A binder for this site on HsaB, the reductase subunit of a flavin-dependent monooxygenase from Pseudomonadota, has to cover a chemically mixed surface. Aromatic and aliphatic side chains, which favor burial, lie among arginines and polar loops, which give up their water cheaply only if offered other partners. All structures and all statements about binding below are computed, and none has been measured.

The target sequence is: MNDQVSSDVFRHAMTCFASGITAVTTYEERVPSGLIATSVCSLSADPATILVCVNKTASAHDVILRTRRFAVNLLSAEQLAVAKRFTSLRGPERFDPAHWQAGELDVPTLSGAVVVFECQLANVYDGFTHSIIVGQIMQATVNDEGAADCLLWHHRDFARTVQQAA

The starting design, an 88-residue minibinder, is: QSYFSILALLLFDEYGGAFLEEILREVRKEHPDADEETLREKFREKLAEKIREALEKDDEDEEEVERAVAAILDDINFDALLRQVRKQ

In silico complex, binder last:
Amino acid sequence: MNDQVSSDVFRHAMTCFASGITAVTTYEERVPSGLIATSVCSLSADPATILVCVNKTASAHDVILRTRRFAVNLLSAEQLAVAKRFTSLRGPERFDPAHWQAGELDVPTLSGAVVVFECQLANVYDGFTHSIIVGQIMQATVNDEGAADCLLWHHRDFARTVQQAA
Amino acid sequence: QSYFSILALLLFDEYGGAFLEEILREVRKEHPDADEETLREKFREKLAEKIREALEKDDEDEEEVERAVAAILDDINFDALLRQVRKQ
């Protein structure tokens, strides 16, 4: 256990991973909560499932567990302002009503996101500092057939996708 | 590193959680007998210090630092953070 990589080395190495940026969101009694997350990946196609690693200290963590439903909103390269709002405003003020509306599962969904998944919570696994939250995807919206560039987190900074030149 | 990049680092689950735990560990070492209210105050102070360091050339922008600290503190469950650090 104590022979593992140091925390500094781990954090430095993880900055080299280019990750899509999502907003993971839920409603409780019509009050929106959420977090910005990069630890999202597909799990299975049948049933269609996704997982998100959510820090147990995040304010939205216990809310998601209580509501048992959430959206995963993949931000486009044009939606840096959405991520910024989560870092500079608090609670429900993070959700600009011009950009967020209730989805089919009564979860906050982001207009213009590259993809919106609306999920019912299927399983929760202990991941040390995080919970591994598995969602069954009940609704999926793909904006502009997925053509928009994604907002990325890489080298401790925001980046965006660019297609390889031929 | 831009102000928004630093805030995003502190609020993203993969980096922010571990960073906040380390800050709390430092606070506990410096104040081993502090009660929870005192730990919160010292944690807020050290977090502000770390943000000022990251914004080195903008250390006179205290309103922006305080806004960032408030946003981070509103986004975390401090009781859960305390429990995570106590087990270690």

In the starting model, the binder's first helix lays F4, L7, A8, L11 and F12 against a patch formed by the target's I36, K84, T87, W153 and F158. The following loop reaches the target's M14 and H130, and the second helix offers E22 to the target's R11. The fourth and fifth helices, with the loop between them, meet the target's T57, S59, R90, R94 and T129. Each mutant is built from the running best, initially this design, and its swaps, always numbered on the binder, are kept only if it improves on that design.

D75V, I76L and A80L together are a probable impairment of binding, and a large one. In the running best, D75 on the fourth helix forms a salt bridge with the target's R94 and a backbone-to-backbone hydrogen bond with its S59. Loop residue I76 grazes the target's T57 and S59, and A80 on the fifth helix rests against that same threonine. The mutant cannot be placed reliably on the target. Valine offers arginine no polar partner, and leucine may crowd the space that alanine occupied, but the three effects cannot be separated.

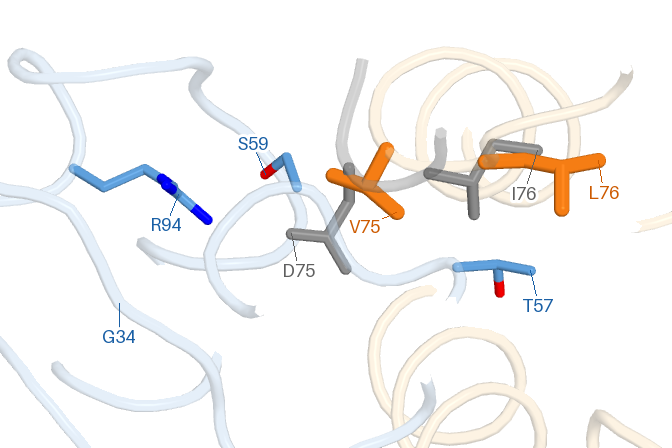
D75V and I76L are shown near the target's G34, T57, S59 and R94, with old side chains in gray, new ones in orange and target residues in blue. Each close-up shows one of several predicted models, with close polar atoms joined by dashes; the text goes by what most predictions agree on, which may be fewer bonds.

The E14L mutant is predicted to be a weaker binder than the running best. E14, in the loop after the first helix, only brushes the target's M14 and T38, yet with leucine there the model finds no dependable binding arrangement. A nearby methionine evidently does not guarantee a reward for hydrophobicity, though such faint contacts leave the loss unexplained.

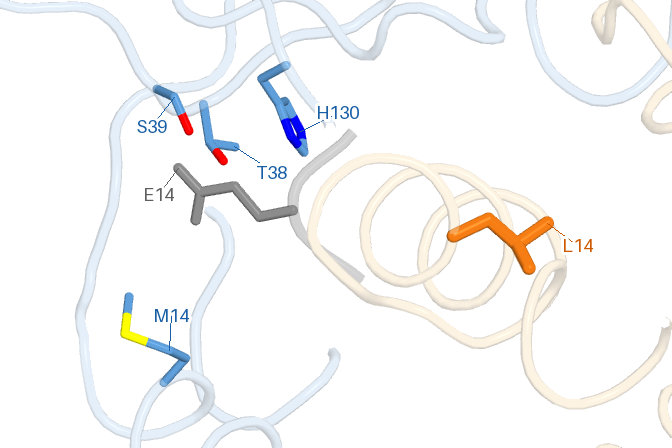
E14L is overlaid on the earlier design's pose, beside the target's M14, T38, S39 and H130.

F12W is computed to be binding-neutral. F12, at the end of the first helix, lies against the target's I36 and W153. Tryptophan keeps these partners and extends to the target's A83 and F158. The patch appears to have room for a larger ring without rewarding it, and phenylalanine stays.

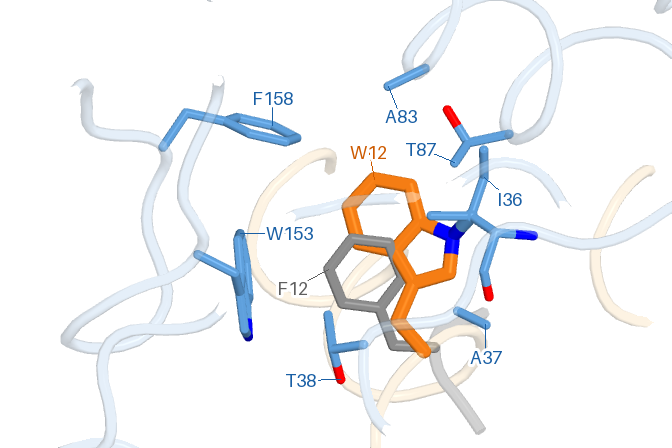
F12W is shown among the target's I36, A37, T38, A83, T87, W153 and F158.

After D13Q, the modelled interface is plausibly less stable. Loop residue D13 hydrogen-bonds to the target's H130 through its backbone, and the glutamine mutant has no trustworthy placement. Since glutamine has the same backbone groups, any effect on that bond would be indirect. The short, charged aspartate may help to shape the loop.

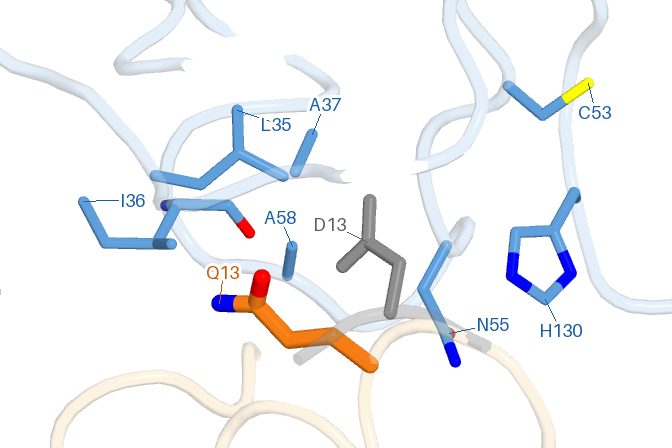
D13Q is shown with the target's L35, I36, A37, C53, N55, A58 and H130.

For E22I, the prediction is a probable impairment. E22 projects from the second helix to form a salt bridge with the target's R11, and with isoleucine the binder's position becomes uncertain. The simplest inference is that this arginine favors a carboxylate partner, which a branched hydrocarbon cannot imitate.

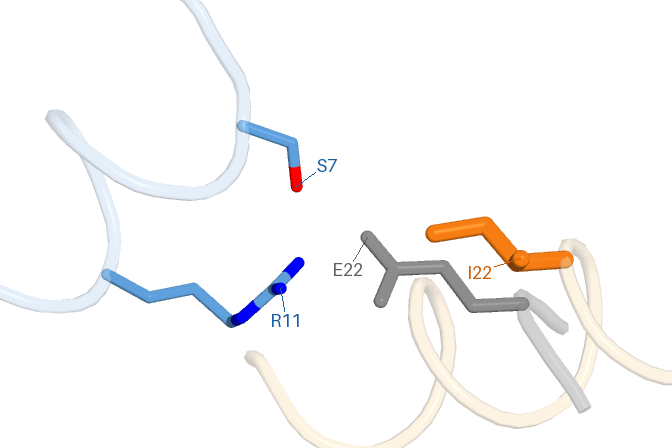
E22I is shown beside the target's S7 and R11.

The mutant combining F4K, R67N and D74T is expected to bind neither more strongly nor more weakly. On the first helix, F4 leans on the target's K84, whereas lysine lies along the target's D157 and F158 and forms a salt bridge with the aspartate. On the fourth helix, position 67 remains marginal, skimming the target's S88 as arginine and both T87 and S88 as asparagine. T74 keeps the contact that D74 makes with the target's R90 but loses the hydrogen bond to the backbone of G91. The binder also shifts, and its D13 lets go of the target's H130. Gains and losses may cancel here, and none of the swaps is kept.

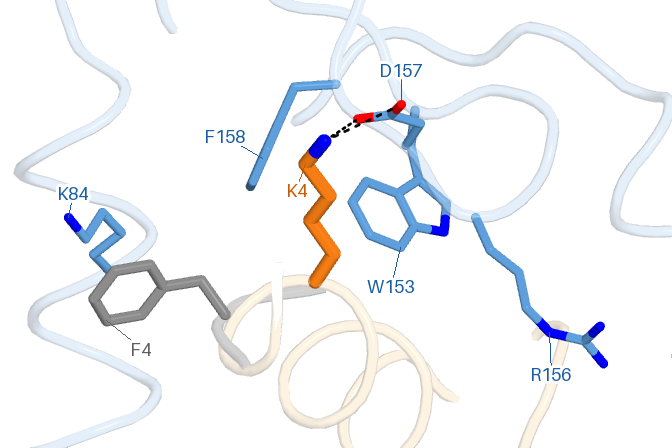
F4K is shown with the target's K84, W153, R156, D157 and F158.

A8L is predicted to leave binding about where it is. A8 on the first helix faces the target's W153 and F158, and leucine retains both while reaching its T87. In the binder's loop, D13 gains a hydrogen bond to the target's N55, and E14 settles against the target's T38 and bonds to its backbone. As with tryptophan at position 12, extra bulk fits on this face, but additional contacts need not mean a better interface.

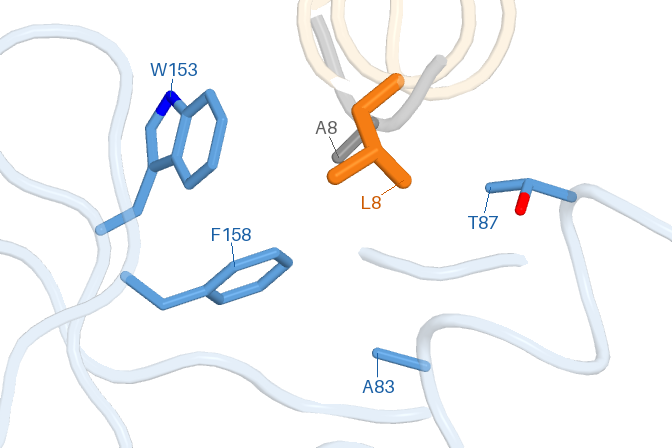
A8L is shown against the target's A83, T87, W153 and F158.

With E14Q, the computed interface is plausibly far less stable. The swap exchanges a carboxylate for an amide of nearly the same size, and the light contact with the target's M14 and T38 gives way to a complex that cannot be modelled with confidence. Lost charge is a candidate cause, but E14 has no salt bridge with the target that would account for so large a change.

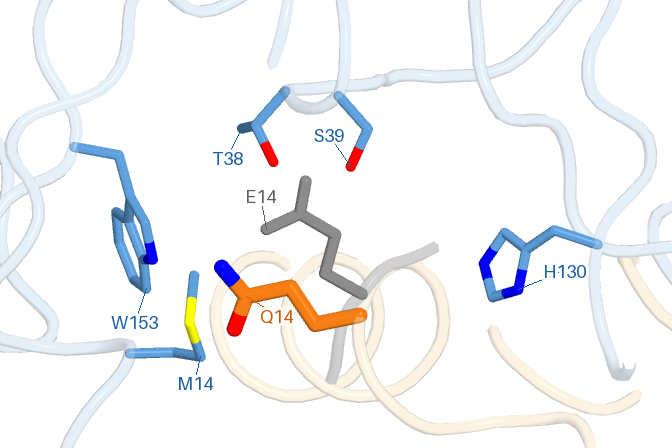
E14Q is shown near the target's M14, T38, S39, H130 and W153.

E14Q, A70E and D75N in combination are a probable impairment in the model. Besides altering the loop beside the target's M14, they put glutamate where A70 touches the target's R90 and neutralize the aspartate paired with its R94. No credible arrangement emerges, so there is no evidence that E70 pairs with the arginine. Because E14Q alone is already damaging, this result says little about either helix swap.

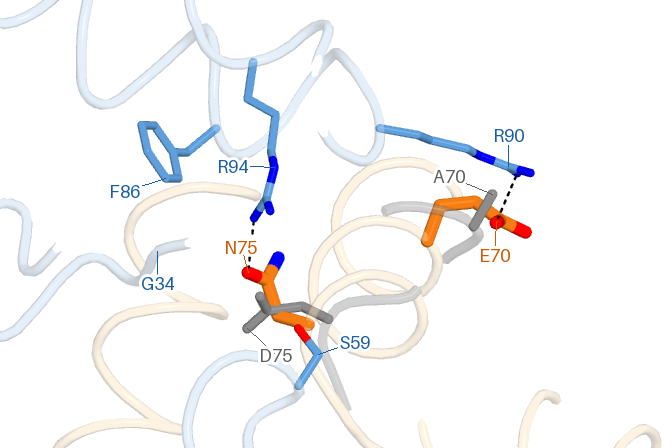
D75N and A70E are shown with the target's G34, S59, F86, R90 and R94.

Built from the running best, N77L is the weaker binder by prediction. N77 links the fourth and fifth helices, lying against the target's T57 and sharing a backbone-to-backbone hydrogen bond with it. The leucine mutant finds no well-defined position. Asparagine often stabilizes turns and helix ends, so it may be holding the backbone in the shape that this bond requires.

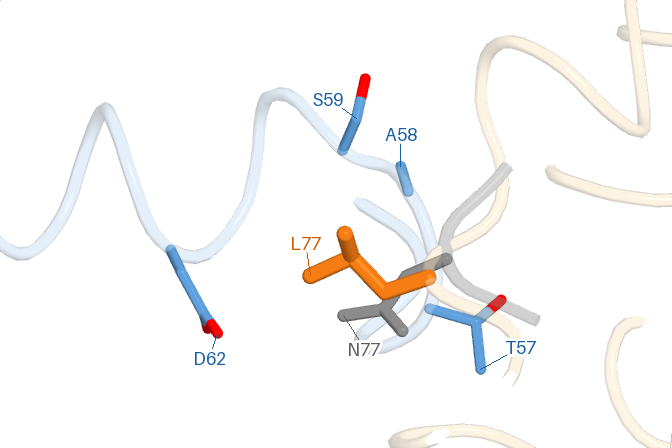
N77L is shown beside the target's T57, A58, S59 and D62.

E21I comes out binding-neutral in the computation. E21 on the second helix barely reaches the target's T129, and isoleucine makes no persistent contact. The binder's Q84 also loses its hydrogen bond to the backbone of T129, with no evident net cost. The contrast with E22I suggests that a glutamate's value depends on its surroundings, since only E22 has an arginine partner on the target.

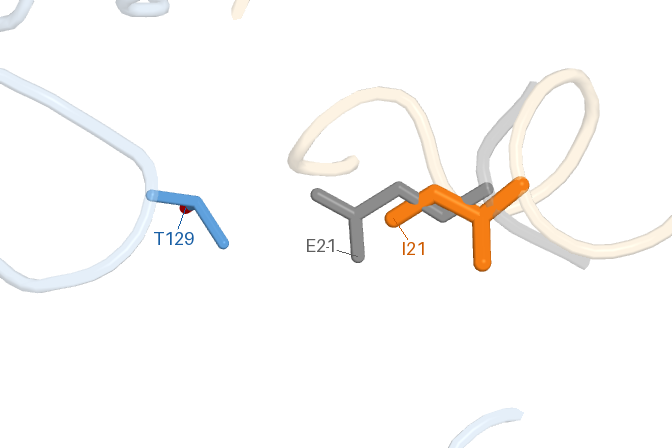
E21I is shown near the target's T129.

After F12L, E14Q and A18E, the predicted interface is plausibly as stable as before. Leucine gives up the hold that F12 has on the target's I36 and W153 and finds no lasting replacement. Q14 makes glancing contacts over a wider area than E14, adding the target's S19, S39, H130 and W153. Loop residue A18 just reaches the target's R11, and glutamate remains at the fringe of that residue and S7. The contacts do not explain why E14Q is tolerated here, but its cost clearly depends on context. The starting design remains the running best.

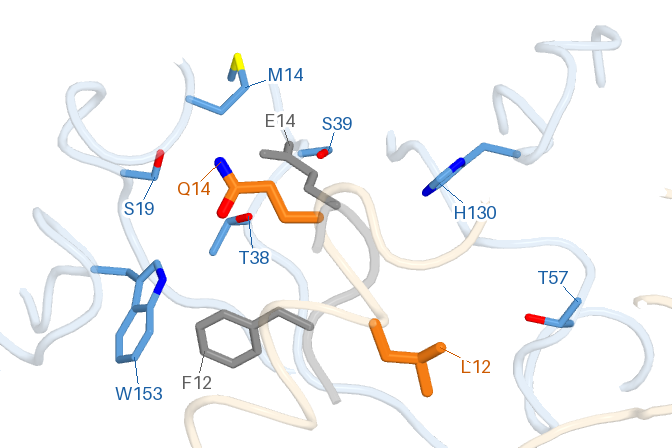
E14Q and F12L are shown with the target's M14, S19, T38, S39, T57, H130 and W153.

A71D is, by prediction, a probable impairment. A71 on the fourth helix sits just within reach of the target's T87, S88, L89, R90 and R94, and the aspartate mutant has no reliable placement. Nearby arginines might seem to invite an acid, but a carboxylate in such close quarters may shed water without reaching a good pairing geometry.

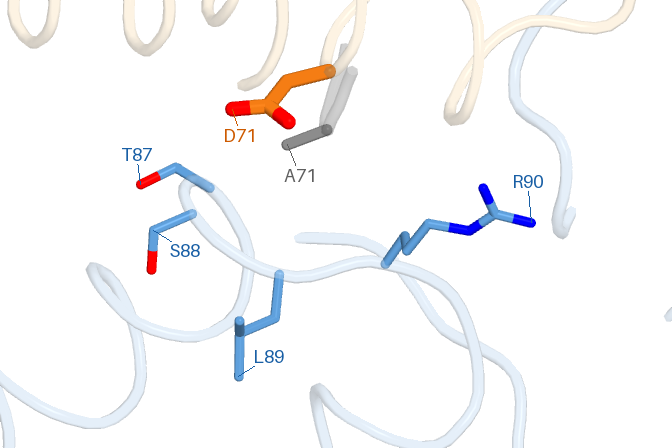
A71D is shown with the target's T87, S88, L89 and R90.

The D75Q mutant is predicted to be a far stronger binder than the running best. Glutamine preserves the backbone pairing with the target's S59. In place of the salt bridge, it lies along the target's R94 and hydrogen-bonds to the backbone of F86. Elsewhere, the binder's F12 gains contact with the target's A83 and T87, while its D13 loses the bond to H130. Glutamine is longer than aspartate and can donate a hydrogen bond, which plausibly lets it reach and satisfy the target's backbone. Valine lacks an amide and asparagine is shorter, consistent with this reading, although neither was tried alone. D75Q is carried forward in the new running best.

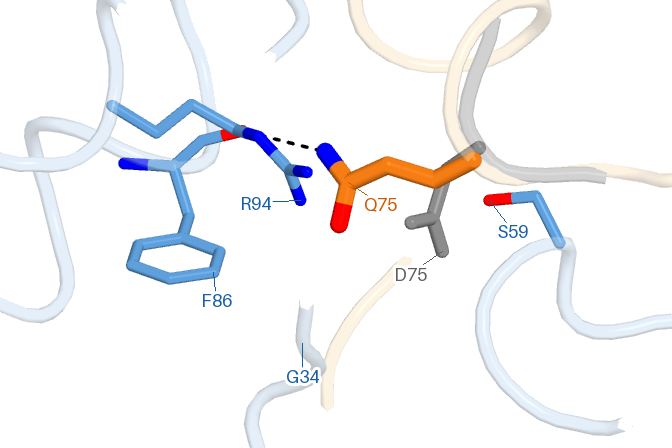
D75Q is shown with the target's G34, S59, F86 and R94.

F12L, E56R and Q84R together are a computed gain for binding. In the running best, F12 contacts the target's I36, A83, F86, T87 and F158, whereas leucine keeps I36 and turns toward A37, T38 and W153. The binder's L11 gains the target's I36 and F86, and its A71 meets L89, while its F4 withdraws from the target's L80, T87 and F158. On the fifth helix, R84 keeps the contact and hydrogen bond that Q84 makes with the target's T129, leaves T57 and adds a hydrogen bond to N55. Position 56 has no stable contact as either residue. Repacking around leucine and the reach of arginine are both plausible contributors, but neither is isolated, and L12 made no lasting contact in the earlier mutant. All three swaps enter the running best.

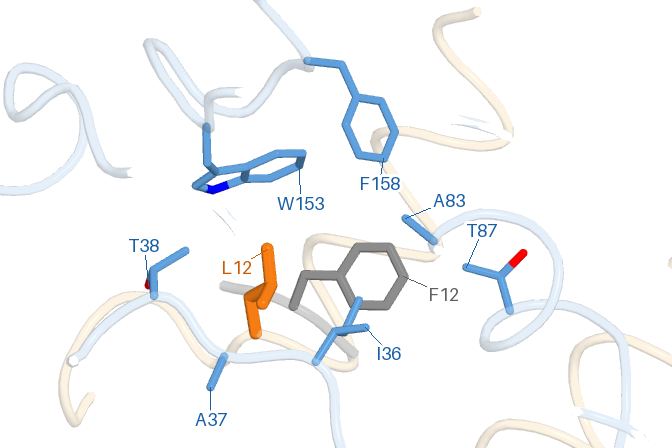
F12L is shown among the target's I36, A37, T38, A83, T87, W153 and F158.

The interface modelled after E14D is plausibly less stable. E14 has no persistent target contact in the running best, and aspartate merely grazes the target's F10. The binder's F4 regains the target's T87, but its S5 loses both contact and hydrogen bond with D157, and its L11 leaves I36. Since charge is conserved, the shorter side chain may be disturbing the loop and, through it, the first helix. Glutamate is retained.

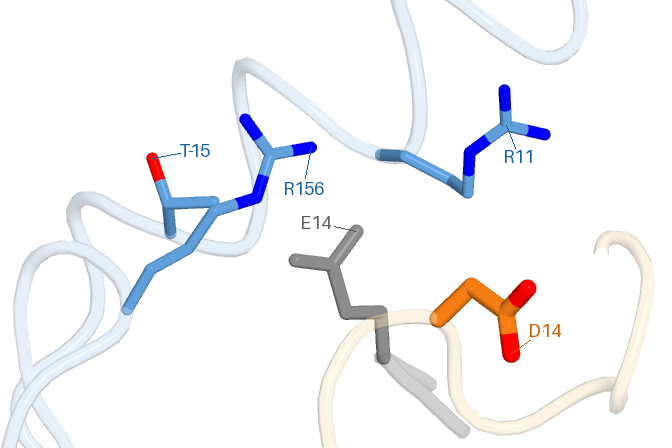
E14D is shown with the target's R11, T15 and R156.

The best design overall therefore carries F12L, E56R, D75Q and Q84R. It is predicted to bind far better than the starting design, with a confidently modelled interface.

Its sequence is: QSYFSILALLLLDEYGGAFLEEILREVRKEHPDADEETLREKFREKLAEKIREALRKDDEDEEEVERAVAAILDQINFDALLRRVRKQ

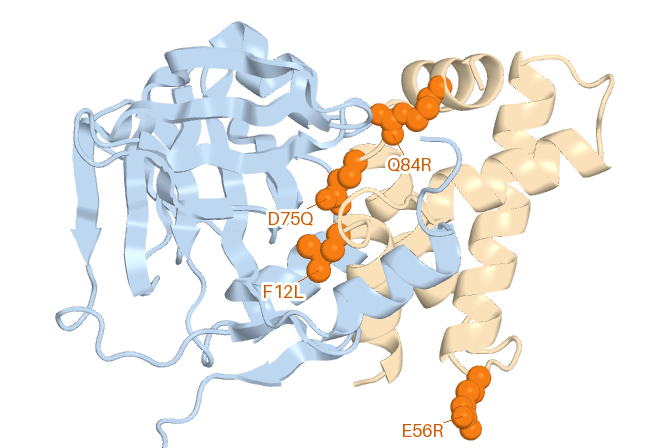
The whole final complex is shown with the target in pale blue, the binder in pale orange and side chains that differ from the start as orange spheres.

The predictions favor a binder whose first helix covers the target's I36, F86, T87, W153 and F158 with nonpolar side chains at positions 7, 8, 11 and 12, while S5 hydrogen-bonds to the target's D157. Alanine and leucine suffice, and enlarging position 8 or 12 brings no computed benefit. The clearest preference is for glutamine at binder position 75, bonding to the backbone of the target's F86 and, in the final model, to R94. Around it, the models favor a small A71 beside the target's L89 and an N77 that pairs with the backbone of its T57. They also favor an acidic E22 opposite the target's R11, and accommodate a long hydrogen-bond donor, R84, between the target's N55 and T129, though its separate contribution is unknown.

The changes to avoid, on these predictions, are hydrophobic replacements for E22 or N77, an acid at position 71, and casual alteration of the binder's D13 and E14. Every lone swap tried at those two loop positions weakens predicted binding, even though their side chains do little visible work at the interface.